# A minibinder for a rust fungus reverse transcriptase domain protein

The target is the reverse transcriptase Ty1/copia-type domain-containing protein of Austropuccinia psidii MF-1, possibly just one domain of it.

Target sequence: MLGVKITHDKNFISLDQQHFIESLLKLYGMGKCKPVSTPLPPQAHMGPASEDELARFKELKISYRSAIGSINYLSTASRPDLSYAVSSLSQFLENPGINHWNNFLHVLKYLNGSQDVGLV

Starting binder: SSKQLLVMMFNFGIEEVKNNPKDKKKLKEVLEIAEDFAKRFLKRNPSYKKLVKKKMKKLEKEVKKYMNQ

Co-folded model of the target and the binder:
């Protein structure tokens, strides 16, 4: 299943999944980002979004449900280390704020930083 | 599956276009990202050539709809 471009990593995503993650990052303006070592920020605060946070996210005109669906797919397909992050972010499907969106972007940065080396 | 990744990527592209109809730079970026993804996807999945062409044509049509406004 894994492609020939993956050399030594035994806990890694398929090449198609790697290309998908890279494309999503570019789509959201994160094409070059520093790797992060955890799916969520340390002490990630995922409380209900404030009115300002709701409004700021609505201005982006992004489908939060579709974005969470993509990482949920990756979690079940090849990345069980995402399970907690996906579950946590899924609590806000009805009322996502910019705070939840930024945590989603952190997940993408984590995936981008870990797709060649697998889980530690 | 690989097919599901293809469908999801193009759905993201369509949504970005519909949500940013006045941002012509973004519309061009979406096309470029989708074209690159499709090229790499077809190298791995040549049997999906017809579906990829269909998805690209739909996205291009949506972009042209707003680029000409």
């Amino acid at each position: 299943m894994l492609g020939v471009k993956i050399t030594h990593d035994k806990n890694f995503i398929s090449l198609d999944q790697q290309h998908f993650i890279e494309s999503l990052l570019k789509l959201y303006g994160m094409g070059k980002c520093k790797p992060v070592s955890t799916p969520l920020p340390p002490q990630a605060h995922m409380g209900p979004a404030s009115e300002d946070e709701l409004a700021r996210f609505k201005e982006l005109k992004i489908s939060y449900r579709s974005a969470i669906g993509s990482i949920n797919y990756l979690s079940t397909a090849s990345r069980p280390d995402l399970s907690y992050a996906v579950s946590s972010l899924s609590q806000f499907l009805e009322n996502p704020g910019i705070n939840h969106w930024n945590n989603f972007l952190h997940v993408l940065k984590y995936l981008n930083g870990s797709q060649d080396v697998g889980l530690v | 599956s690989s097919k599901q990744l293809l469908v999801m990527m193009f759905n993201f592209g369509i949504e970005e276009v519909k949500n940013n109809p006045k941002d012509k730079k973004k519309l061009k970026e979406v096309l470029e990202i989708a074209e690159d993804f499709a090229k790499r996807f077809l190298k791995r999945n040549p049997s999906y050539k017809k579906l990829v062409k269909k998805k690209m044509k739909k996205l291009e049509k949506e972009v042209k709809k707003y680029m000409n406004q």

All structures and outcomes here are computed predictions, untested by experiment.

## Helix contacts from target F20 to S66

Q: With L to G at position 5 and F to Y at position 12, is the variant predicted to bind more strongly or more weakly than the start?

A: Far more weakly. In the binder's first helix, L5 lies against target D16, Q17, F20 and Y73, and F12 against a patch including target F20, L24 and Y28. The variant cannot be placed reliably, so its contacts are unknown. Glycine removes a side chain and tends to loosen helices, but tyrosine's hydroxyl could also contribute.

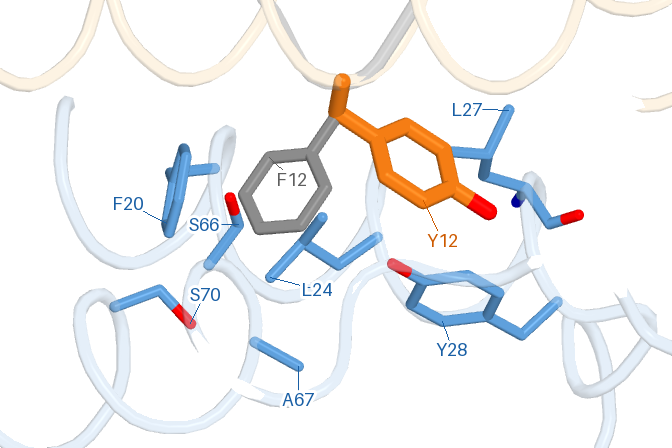
F to Y at position 12, overlaid on the earlier pose near target F20, L24 and Y28, with the old side chain gray, the new orange and target residues blue. Throughout, dashed lines are the polar contacts of just the one model drawn; the text follows the consensus of the predictions, so the two can differ.

Q: Are E to D at position 16 and F to Y at position 41 a predicted upgrade?

A: No, more of a sidegrade. The shorter binder D16 only grazes target L27, where E16 rests. Binder position 41, in the second helix, goes from brushing target D16 to no stable contact. Neither contact seems essential.

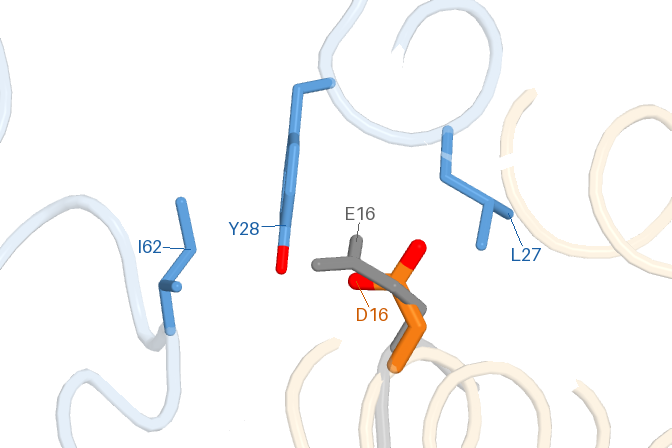
E to D at position 16, with target L27, Y28 and I62.

Q: Is a variant with E to P at position 15 and D to P at position 36 worth pursuing?

A: No, its predicted binding is much worse. Binder E15's hydrogen bond to target S66 disappears, while position 36 has little contact to lose. Each helix receives a proline, which cannot donate a backbone hydrogen bond. Distortion may explain why binder S2 and N19 also lose hydrogen bonds to the target.

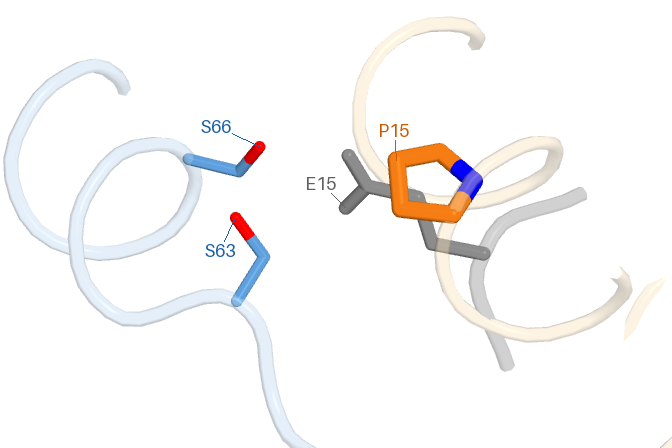
E to P at position 15, with target S63 and S66.

Q: Do N to A at position 19 and F to Y at position 37 make a stronger or weaker predicted binder than the best design so far?

A: A stronger one, and both replacements are kept. Binder A19 still touches target K61 but gives up the hydrogen bond to its backbone. Y37 keeps phenylalanine's contacts with target H19, F20 and S23, and binder R40 gains a hydrogen bond to that histidine. Alanine's preference for helices or tyrosine's polar tip may help, but their effects cannot be separated.

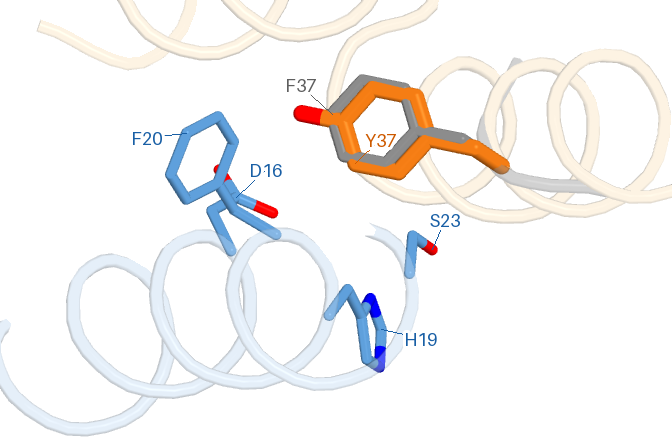
F to Y at position 37, with target H19, F20 and S23.

## The first helix, between target Y73 and Y28

Q: Do Q to M at position 4 and E to Q at position 16 upgrade the modelled binding?

A: No, it stays about level. Binder M4 still leans on target Y73 without glutamine's hydrogen bond, and Q16 keeps glutamate's contacts with target L27 and Y28. Binder E15 loses its bond to target S66. Those bonds and the charge at position 16 appear dispensable.

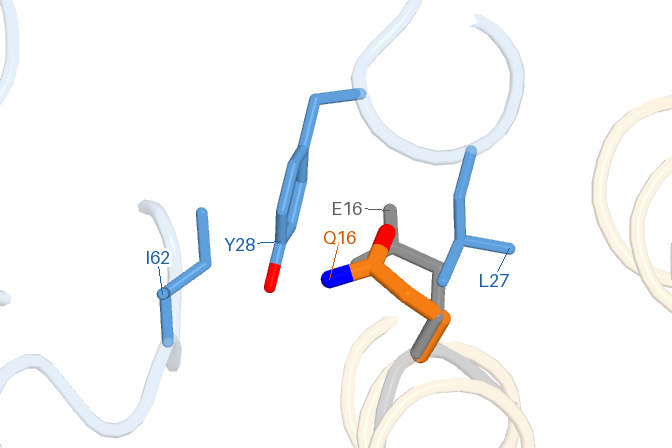
E to Q at position 16, with target L27, Y28 and I62.

Q: Are L to H at position 5 and V to L at position 30 worth pursuing for binding?

A: No, the prediction is far worse. Binder H5 keeps leucine's neighbors and adds hydrogen bonding to target Y73, while L30 touches target L27 as valine does. However, binder S1 loses its backbone bond to target Y73, and M8 and F12 slip off target S70 and L24, respectively. A polar ring may sit poorly beside target F20, though the bulkier L30 could share the blame.

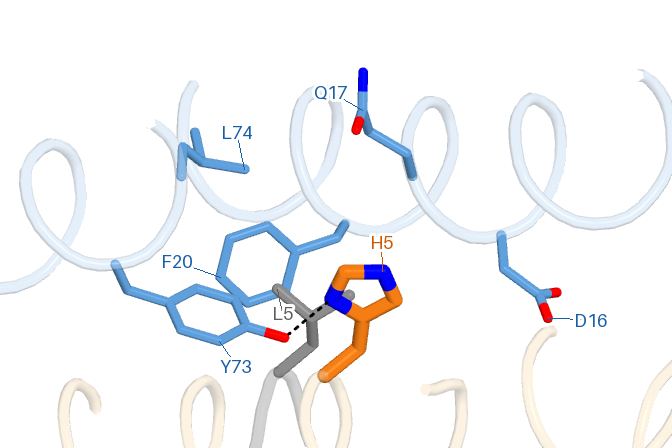
L to H at position 5, with target D16, Q17, F20 and Y73.

Q: Is the predicted binding stronger or weaker with S to I at position 1 and S to K at position 2?

A: Much weaker. At the binder's tip, S1 makes a backbone hydrogen bond to target Y73, and S2 a hydrogen bond to target D16. The larger replacements only skim those partners, and lysine forms no salt bridge with the aspartate. Small residues may seat this end better.

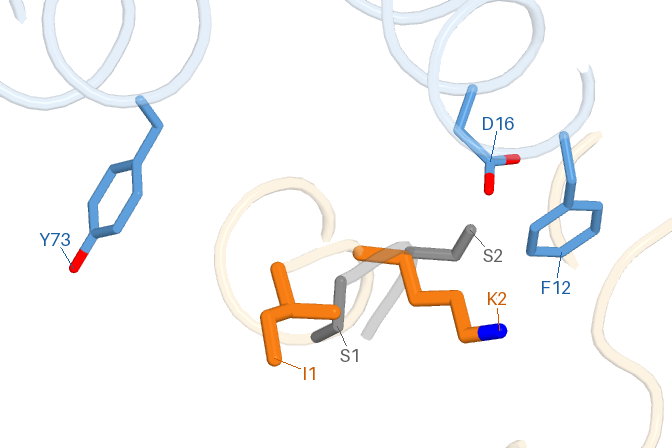
S to I at position 1 and S to K at position 2, with target F12, D16 and Y73.

Q: Is a variant with S to W at position 1 and F to M at position 12 a predicted upgrade?

A: No, a downgrade. Bulky binder W1 loses the backbone bond to target Y73. Binder M12 keeps target L24, S66 and S70 and reaches Y28, but leaves F20 and A67. Either replacement could be responsible, though position 1 echoes the previous variant.

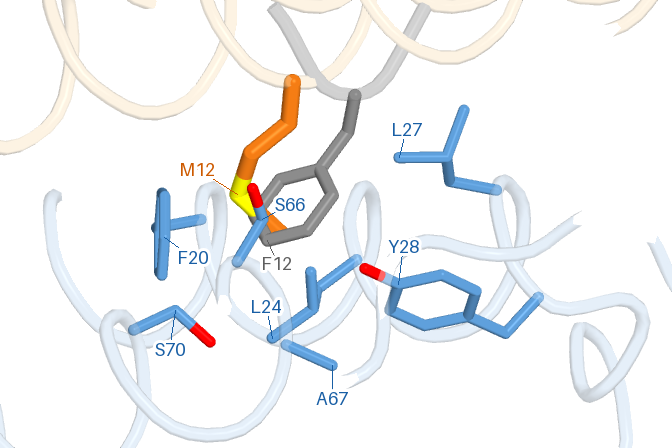
F to M at position 12, with target F20, L24, Y28 and S66.

Q: Do L to M at position 5 and F to V at position 12 merit pursuing?

A: Yes, the variant is predicted to bind better, and both are carried forward. Flexible, nonpolar binder M5 keeps all of leucine's contacts. V12 trades phenylalanine's broad patch for target L27 and Y28, while binder N20 gains a hydrogen bond to the backbone of target K61. The helix may settle differently, but neither replacement can be credited alone.

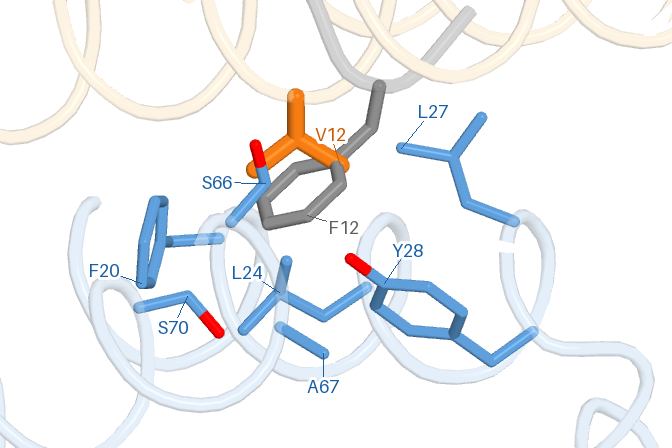
F to V at position 12, with target F20, L24, L27 and Y28.

## Along the target helix from H19 to L27

Q: Do M to T at position 9 and Y to Q at position 37 strengthen or weaken the predicted binding?

A: They weaken it greatly. Binder M9 fits against target F20, S23 and L24, whereas short T9 hardly reaches the surface. Q37 exchanges the ring's contacts with target H19, F20 and S23 for a hydrogen bond to S23. That bond probably cannot repay the lost nonpolar packing.

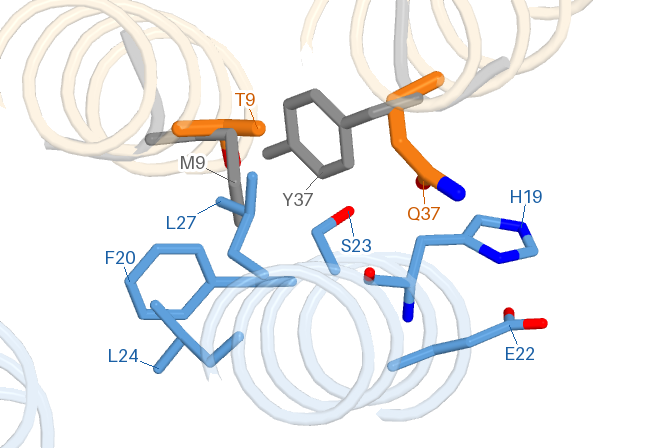
M to T at position 9 and Y to Q at position 37, with target H19, F20, S23 and L24.

Q: Do G to F at position 13 and K to R at position 26 count as an upgrade?

A: Yes, a predicted upgrade, and both join the best design so far. Binder G13 has no lasting target contact, but F13 meets target L27. R26 keeps lysine's hydrogen bond to that leucine's backbone and also lies against the residue. Binder D36 gains a salt bridge with target K26. Covering the leucine plausibly helps, as may removing a glycine from a helix.

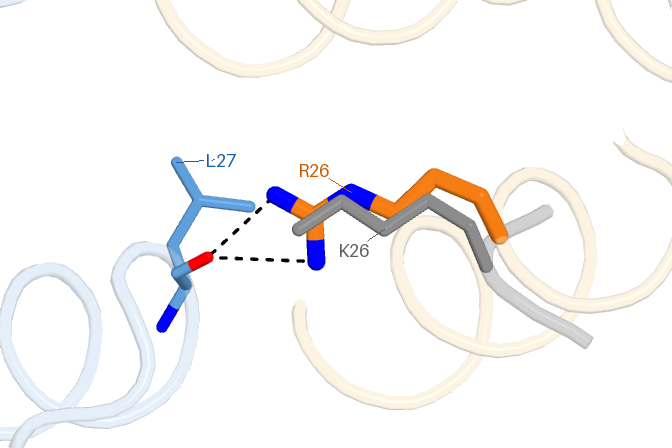
K to R at position 26, with target L27.

Q: Are D to R at position 36 and R to Q at position 44 worth pursuing?

A: Not for binding, which is predicted to stay about the same. Binder R36 swaps the salt bridge with target K26 for a nearby like charge. Q44 keeps arginine's contact with target L15 but loses target F12. The salt bridge seems to count for little, perhaps because water screens it.

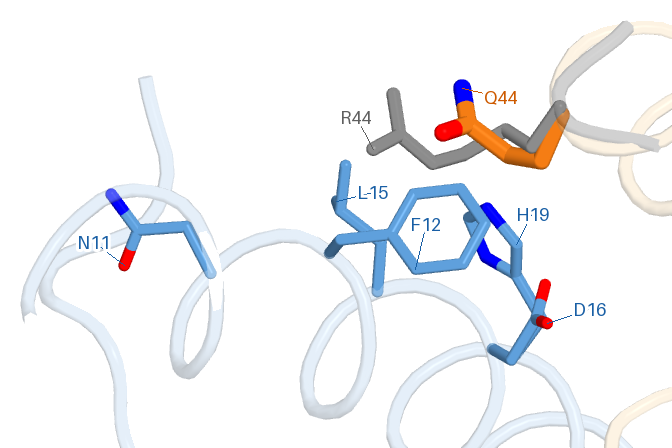
R to Q at position 44, with target F12 and L15.

Q: Do A to Q at position 19 and R to N at position 40 give a stronger or weaker predicted binder?

A: Neither; it is about equivalent. Binder Q19 rests on target I62 and S63, where alanine has only glancing contacts. N40 stays against target H19, shedding both arginine's salt bridge with target E22 and its like-charge approach to target K26. Gains and losses may cancel.

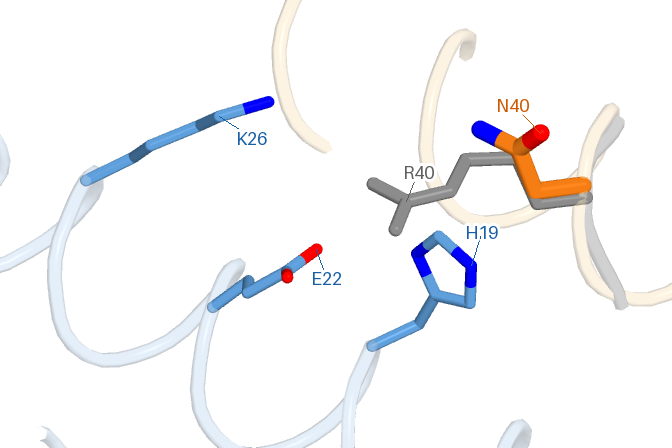
R to N at position 40, with target H19, E22 and K26.

## Around target D16, F20 and L27

Q: Are S to D at position 2 and I to V at position 33 an upgrade?

A: No, a predicted sidegrade. Binder D2 replaces the hydrogen bond to target D16 with a like charge beside it. The smaller V33 keeps target S23 but lets go of target K26 and L27. The contacts do not explain why these changes cost so little.

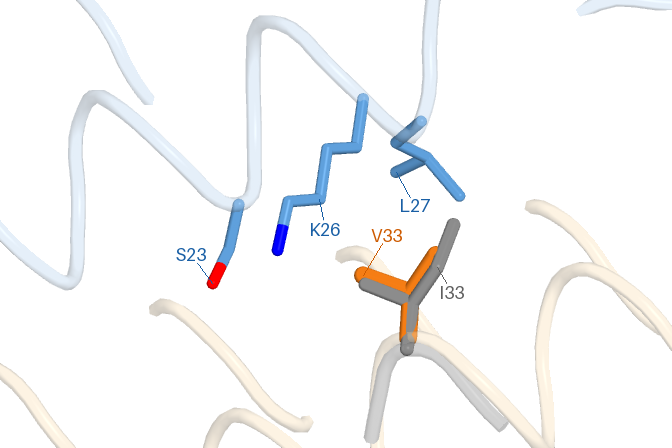
I to V at position 33, with target S23, K26 and L27.

Q: Is a variant with M to Y at position 8 and R to E at position 26 worth pursuing?

A: No, it is expected to bind far worse. Binder Y8 keeps target F20 and Y73 but loses methionine's contacts with G69 and S70, perhaps because a rigid ring fits less closely. E26 cannot donate arginine's hydrogen bond and leaves target L27, as do binder V30 and I33. Either replacement could drive the decline.

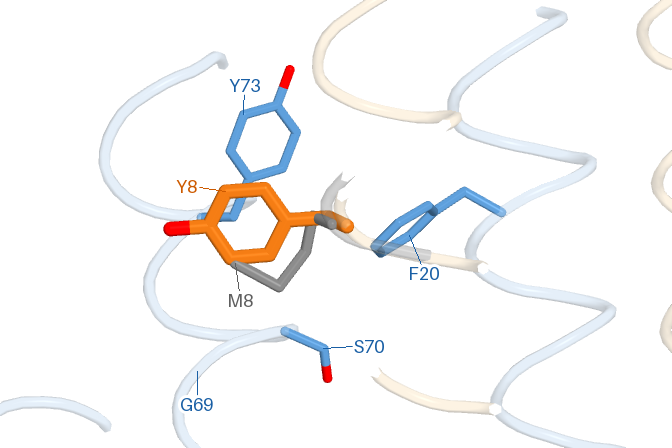
M to Y at position 8, with target F20, G69, S70 and Y73.

Q: With S to A at position 2 and N to H at position 45, is predicted binding stronger or weaker?

A: Neither; it is about the same. Binder A2 loses the hydrogen bond to target D16. H45, in a binder loop, keeps asparagine's bond to that aspartate and adds close contact. Serine's bond again looks optional.

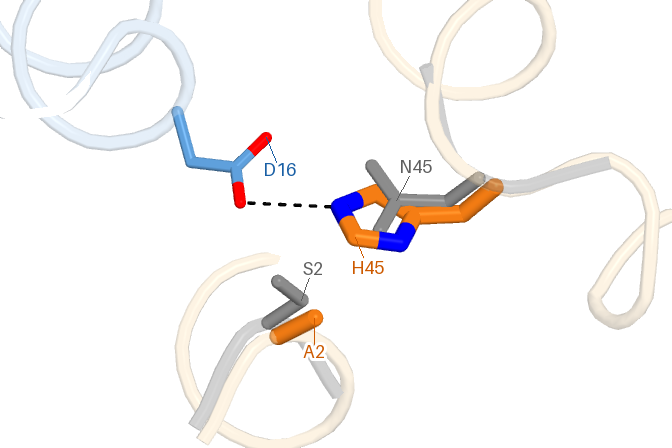
S to A at position 2 and N to H at position 45, with target D16.

## The whole interface

Q: Which design is best overall?

A: The one combining M5, V12, F13, A19, R26 and Y37. Its interface is modelled with confidence, and its predicted binding is far better than the start's.

Final binder: SSKQMLVMMFNVFIEEVKANPKDKKRLKEVLEIAEDYAKRFLKRNPSYKKLVKKKMKKLEKEVKKYMNQ

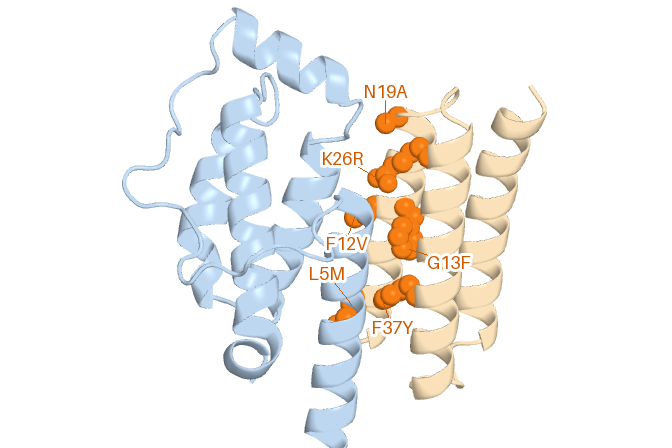
The final complex, with the target pale blue, the binder pale orange and side chains that differ from the start as orange spheres.

Q: What does this target want from a binder?

A: Replacements always come in pairs here, so individual preferences are inferences. The predictions favor flexible nonpolar side chains at binder positions 5, 8 and 9 and an aromatic ring at 37, all around target F20. They favor covering target L27 with F13, V30 and R26, which also bonds to its backbone. Valine is enough at binder position 12 alongside M5, and a small S1 keeps its backbone bond to target Y73. Binder positions 4, 16, 40 and 44 tolerate change, and salt bridges seem to add little.

The predictions disfavor variants with prolines in the helices, bulk at binder position 1, glycine or histidine at 5, tyrosine at 8 paired with glutamate at 26, or smaller polar residues at 9 and 37.